Client: My target is endoribonuclease YbeY from Candidatus Falkowbacteria: MIEINNLTKNKINEKEIKNLVNIFLGKYKIKDNLSIAIIGDSRMREINYLYRGYDKTTDVLSFGDLNEILLNFSQIRRQAKEYNKETEEEFYFILVHGLLHLAGFCDEKESDRLKMIDLGNKFLSKYNKSF

My starting minibinder is: SVERLMQTVNIFLRVAAGGKFEPDIEEIFAQEPDEELFERIKAMSREEQIELAKSLLAQLEEAIAKSEGKLAKYLRFLYRQVKRALRAMQQ

Here is the predicted structure of the unmutated complex.
């Protein structure tokens, strides 16, 4: 039902990601057979080009038709450093943002983007309390 | 071999994405670069690249059926990317 595929040589907590996603699915509806792949800059740039025509990398892509999320670990690490956050914190923030996209939220408008950020932060705050 | 299949698929995807030849891919199953194969695929016509993509999908299906664990997950990821590229070529 949930496939987590770490294509990089970076360490990730696959069990924790699966647990977080299962809790997310208790609140939001997403299609069955969700795929989450952790990739790097080069792979993300290729896919972004094939999908959107942009020859540049990004942090996350969500594909509703394939029920797939792609996370660029290298970009997330750089963003965490820029924002003075731990990589793990930024990773889960970006993952939840991608999950909200698959759940049908969009961020075309600034107000919609801020709403998605708020929803993601509230979800993570509640999730983190179980530690 | 499955290693040669992964190498060929990764080179095909880079060509399809308009990329330049790069010596390495920093992934768990990255293989040796093959500049000759890259240039050969790049020189193919659109129709030849479409036929190659279909052949790669068939080979990936067979390899996935014979694989487990991280390898199977990686091959399924590659399968989705080749399908994506083929769809774009047939537009």
């Amino acid at each position: 039902m949930i496939e987590i595929n770490n294509l990089t040589k970076n360490k990730i907590n696959e069990k924790e990601i699966k647990n977080l996603v299962n809790i997310f699915l208790g609140k939001y509806k997403i299609k069955d057979n969700l795929s989450i792949a952790i990739i790097g800059d080069s792979r993300m740039r290729e896919i972004n080009y094939l999908y959107r025509g942009y020859d540049k990398t990004t942090d996350v892509l969500s594909f509703g038709d394939l029920n797939e999320i792609l996370l660029n670990f290298s970009q997330i690490r750089r963003q965490a450093k820029e924002y003075n956050k731990e990589t793990e914190e930024e990773f889960y923030f970006i993952l939840v943002h991608g999950l909200l996209h698959l759940a049908g939220f969009c961020d075309e408008k600034e107000s919609d983007r801020l709403k998605m950020i708020d929803l993601g932060n509230k979800f993570l705050s509640k999730y983190n309390k179980s530690f | 071999s499955v290693e040669r299949l992964m190498q060929t698929v990764n080179i095909f995807l880079r060509v399809a994405a308009g990329g330049k030849f790069e010596p390495d891919i920093e992934e768990i199953f990255a293989q040796e670069p093959d500049e000759e194969l890259f240039e050969r695929i790049k020189a193919m016509s659109r129709e030849e690249q479409i036929e190659l993509a279909k052949s790669l999908l068939a080979q990936l299906e067979e390899a996935i059926a014979k694989s487990e664990g991280k390898l199977a997950k990686y091959l399924r990821f590659l399968y989705r990317q080749v399908k994506r590229a083929l769809r774009a070529m047939q537009q």

How does it sit?

Consultant: All structures and outcomes here come from computation, not from measured binding. The binder's helix 4 supplies most contacts: F77 nestles against target L7, A37, I39 and R43, while K73, R76, R80, R84 and R87 pair with target carboxylates. Helix 1 meets target R43, E46 and Y49, and the following loop runs alongside target L7. This design is our template, the base for each candidate until one outperforms it.

Client: What do A17D and R84H do together?

Consultant: Predicted binding is greatly reduced. In the template, A17 in helix 1 rests against target E46 and Y49, while R84 touches target F63 and forms a salt bridge with E68. The candidate has no reliable pose. Charge repulsion from aspartate or loss of the salt bridge could be responsible.

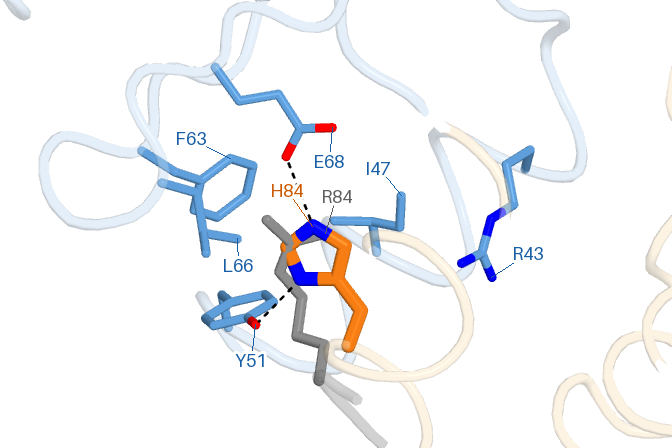
R84H, with the old side chain gray, the new one orange, and target residues including F63 and E68 blue. In every panel, a dashed line is a polar contact in that particular model; the text goes by what most predictions agree on, which may be fewer bonds.

Client: And L13E with I28V?

Consultant: The pair is expected to hurt badly, and no dependable pose emerges. Binder L13 lies near target E46, which might repel a glutamate. Loop residue I28 packs against target L7 and T8, where valine offers less surface. Their effects cannot be separated.

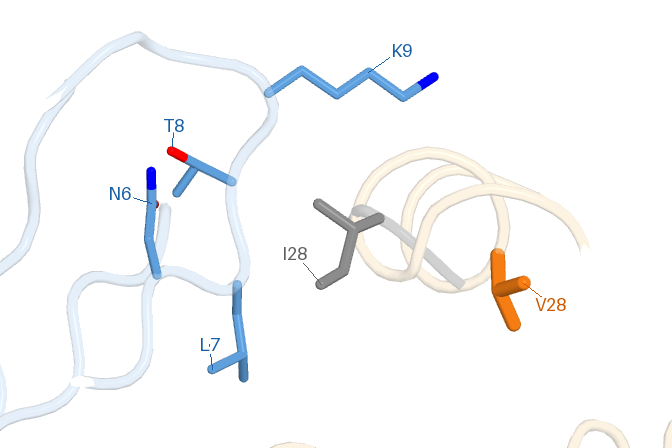
I28V, overlaid on the template's pose, beside target L7 and T8.

Client: What about G18N?

Consultant: Predicted affinity decreases. This loop glycine only grazes target Y49. Asparagine packs against it, but binder A17 loses target E46, and binder R80 loses its salt bridge to target E68. The loop may need glycine's flexibility.

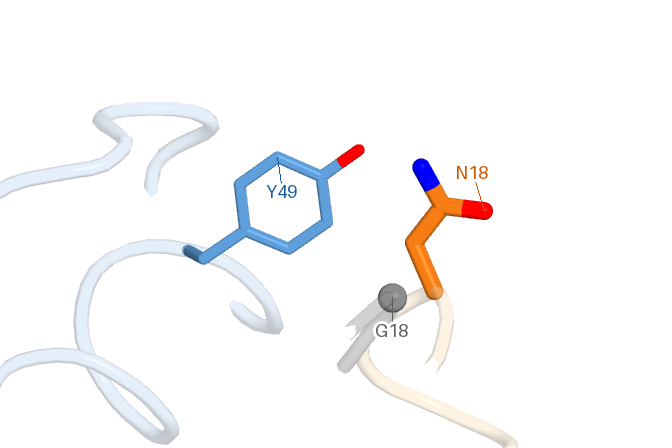
G18N beside target Y49.

Client: How does R76K fare?

Consultant: It underperforms in silico. Arginine forms a salt bridge with target E3, which lysine hardly reaches, and binder K73, F77 and R80 also lose contacts. Charge alone seems insufficient without arginine's longer reach.

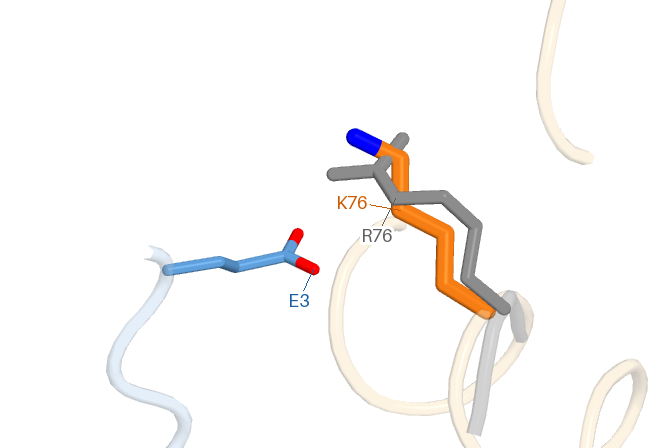
R76K beside target E3.

Client: Suppose E26D is combined with Q81F?

Consultant: That is expected to reduce affinity. Both original residues make little contact. In the loop, D26 gains hydrogen bonds to target K9 and S74 but approaches the negative D41. In helix 4, F81 meets target I47, while binder K73, R80 and R84 lose contacts. Repulsion and those losses may outweigh the gains.

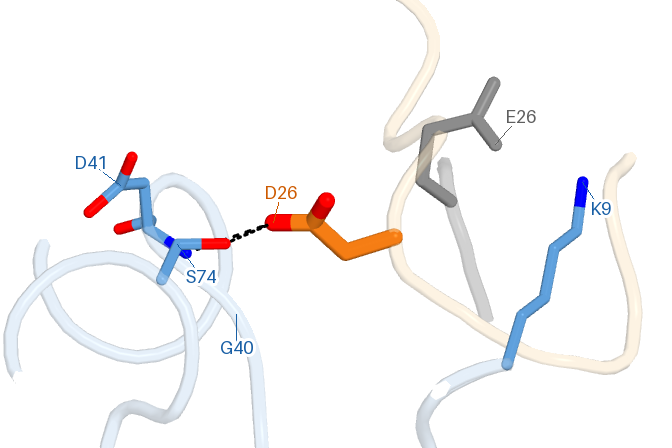
E26D among target K9, G40, D41 and S74.

Client: What happens with R87K?

Consultant: Predicted binding is essentially unchanged. Lysine preserves the salt bridge from helix 4 to target D65, so either positive side chain seems to serve. The template keeps R87.

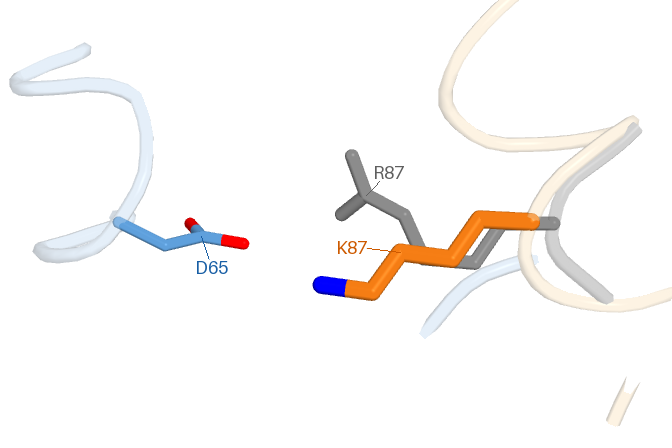
R87K beside target D65.

Client: And L13Y plus F77L?

Consultant: Predicted affinity decreases sharply. Binder Y13 gains packing against target E46, I47 and L50, but binder L77 keeps only target L7 and R43, losing A37 and I39. Leucine probably underfills this hydrophobic patch, although the bulky tyrosine could also be responsible.

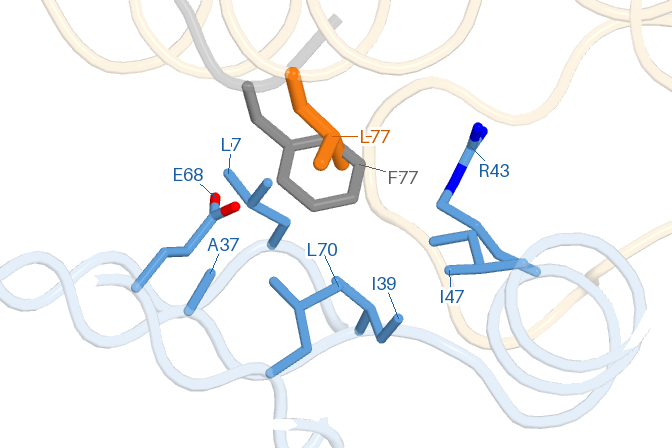
F77L facing target L7, A37, I39 and R43.

Client: What does A17V do?

Consultant: It is expected to hurt. Valine contacts target L50 instead of E46 and Y49, and the binder shifts, separating its N10 and E27 from target R43. A branched side chain apparently fits poorly in alanine's place.

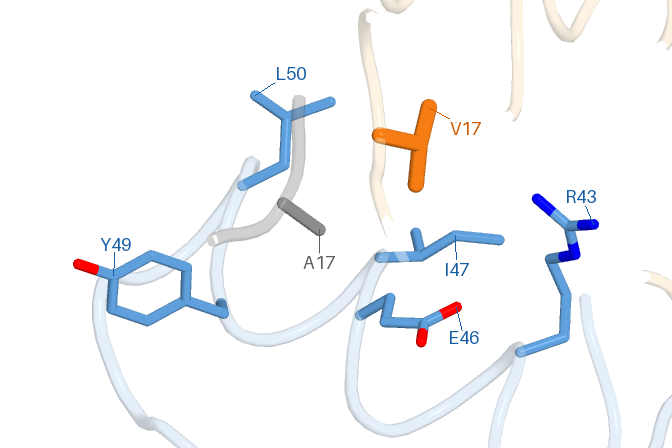
A17V near target E46, Y49 and L50.

Client: How about Y74I?

Consultant: Predicted affinity holds about level. The helix 4 tyrosine packs against target L7 and hydrogen-bonds to R43, whereas isoleucine merely brushes target N5 and L7. Tyrosine's contacts appear dispensable, though the template retains it.

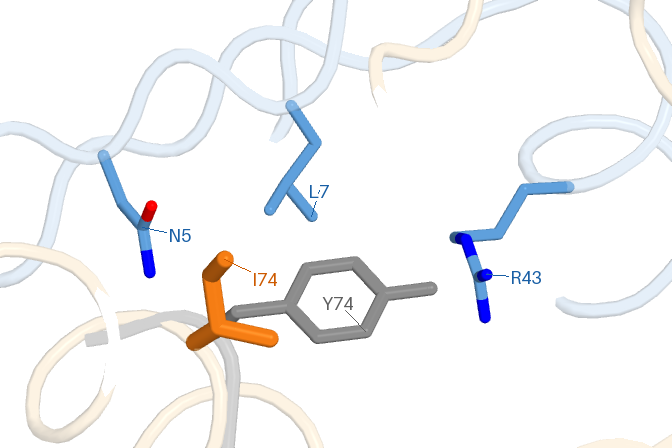
Y74I near target N5, L7 and R43.

Client: What about L78F with R84N?

Consultant: This candidate severely underperforms in silico and has no trustworthy pose. L78 in helix 4 scarcely contacts target R43, and phenylalanine might crowd its surroundings. Asparagine lacks the charge and reach that R84 uses at target E68 and F63. Either substitution could be at fault.

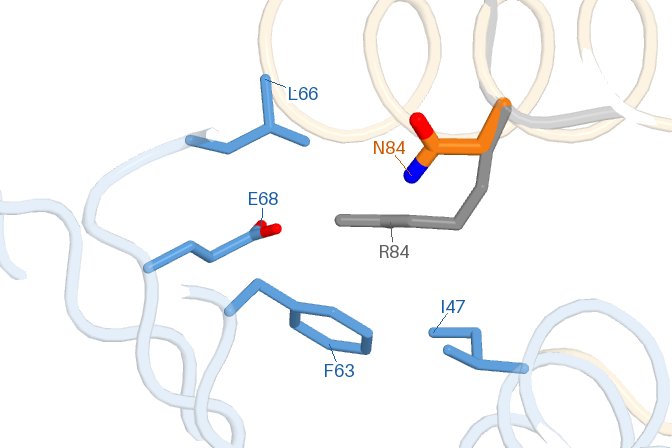
R84N, overlaid on the template's pose, near target F63 and E68.

Client: And I28E?

Consultant: Predicted binding stays about the same, so the template stands. Glutamate gives up packing against target L7 and T8 but keeps the backbone hydrogen bond to L7, suggesting that this loop position does not need a hydrophobic side chain.

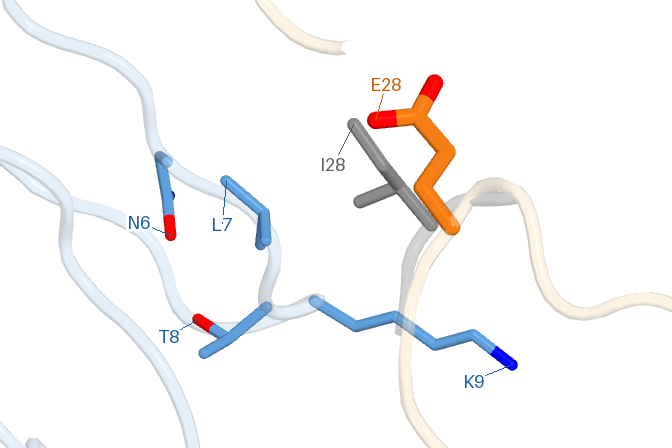
I28E beside target L7 and T8.

Client: What comes of A17G and E27L?

Consultant: Predicted binding is reduced. Glycine loses alanine's packing against target E46 and Y49, and leucine loses the loop's salt bridge to target R43 without finding a stable partner. The pose shifts, perhaps because both anchors are gone.

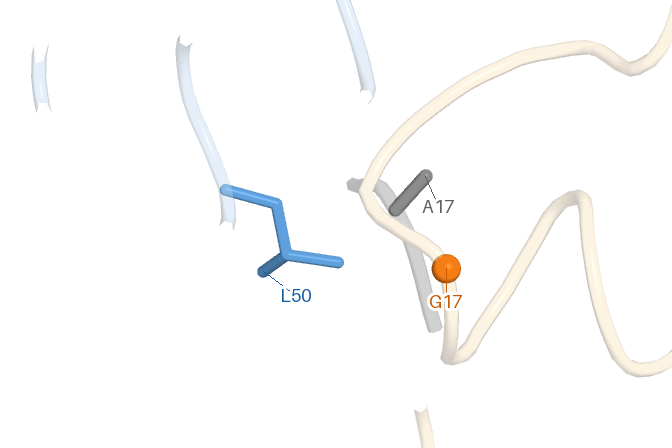
A17G near target L50, with the template overlaid on the new pose.

Client: How does Q81L compare?

Consultant: It is expected neither to help nor to hurt, and is not kept. Glutamine only skims target I47 and E68, while leucine packs against target R43 and I47. However, the binder's loop contacts rearrange and its backbone bond to target L7 disappears, possibly cancelling the gain.

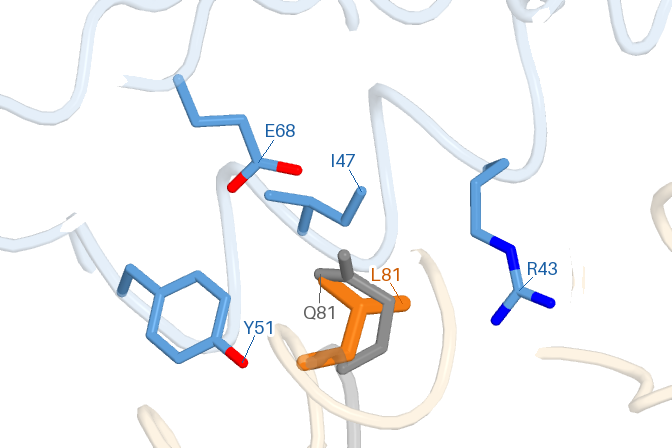
Q81L among target R43, I47, Y51 and E68.

Client: What about I28E together with A88L?

Consultant: Predicted affinity increases. A88 in helix 4 has no consistent contact, but leucine reaches target L50. Binder E28 keeps its backbone bond to target L7, though binder R80 loses its salt bridge to target E68. Since I28E alone is neutral, the new hydrophobic contact probably supplies the benefit. Both substitutions enter the template.

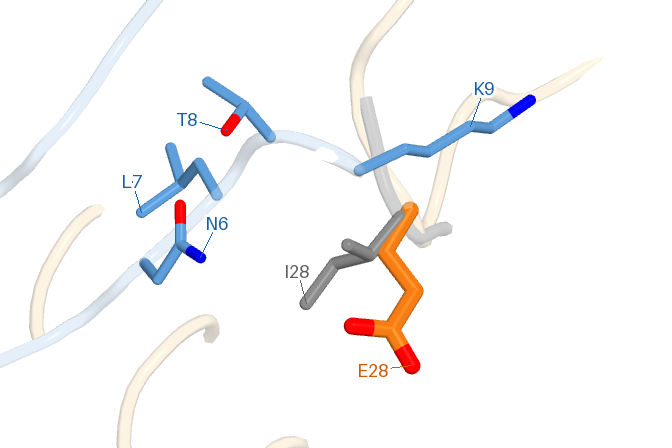
I28E alongside target N6, L7, T8 and K9.

Client: And A16L on that template?

Consultant: It is expected to enhance affinity, and it is carried forward. Both alanine and leucine at this helix 1 position only graze target L50, so direct contact does not explain the result. The effect may be indirect: binder D24 gains target G40 and S42, and binder F77 gains target I47, although binder K20 leaves target Y49.

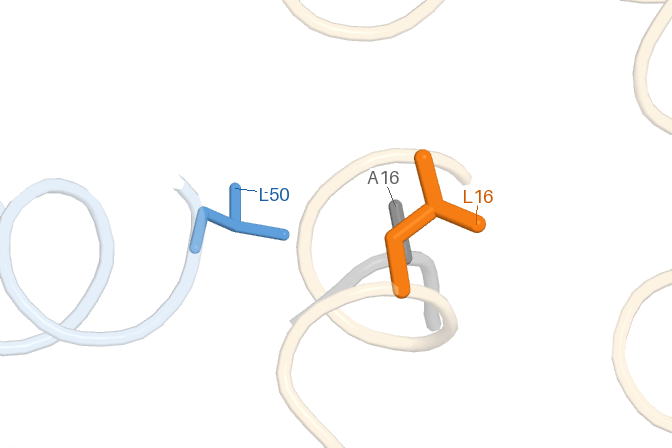
A16L near target L50.

Client: What does R87K do in this setting?

Consultant: Predicted binding is about unchanged, and R87 stays. Here lysine loses the salt bridge to target D65, and binder F77 loses target I47, suggesting that neither contact is decisive.

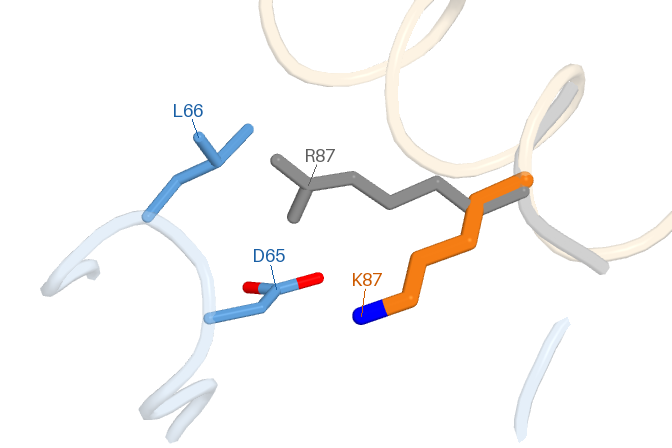
R87K near target D65 and L66.

Client: Which design is best overall?

Consultant: The one carrying A16L, I28E and A88L, which outperforms the start in silico and has a confidently predicted interface: SVERLMQTVNIFLRVLAGGKFEPDIEEEFAQEPDEELFERIKAMSREEQIELAKSLLAQLEEAIAKSEGKLAKYLRFLYRQVKRALRLMQQ

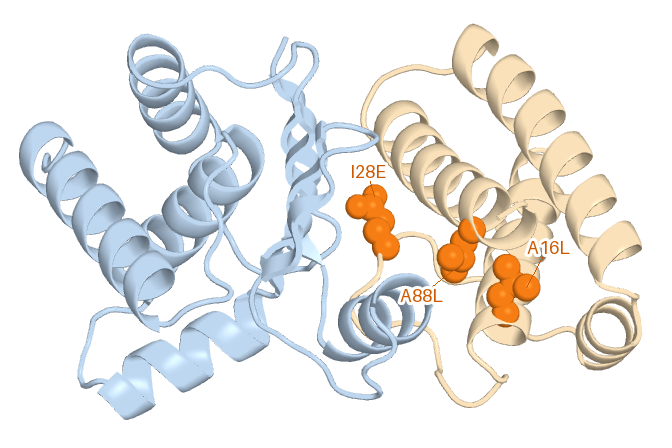
The final complex, with the target pale blue, the binder pale orange, and the side chains from A16L, I28E and A88L as orange spheres.

Client: So what does this target want from a binder?

Consultant: The predictions favor a helix with a hydrophobic center flanked by positive charges. Binder F77 covers the target's L7, A37 and I39 patch, while binder K73, R76, R80 and R84 meet target E14, E3, E68 and D65. Arginine is preferred to lysine at 76, whereas 87 accepts either. The case for F77 and R84 is less certain, because their substitutions come only in pairs.

Elsewhere on the binder, the predictions favor alanine at 17, glycine at 18, polar N10 and E27 facing target R43, and leucines at 16 and 88 near target L50. Binder positions 28, 74 and 81 tolerate some change. They argue against changing the size of binder A17 and, more tentatively, against adding acidic residues near target E46 or D41. Extra local contacts are no guarantee of better predicted binding when established ones are lost elsewhere.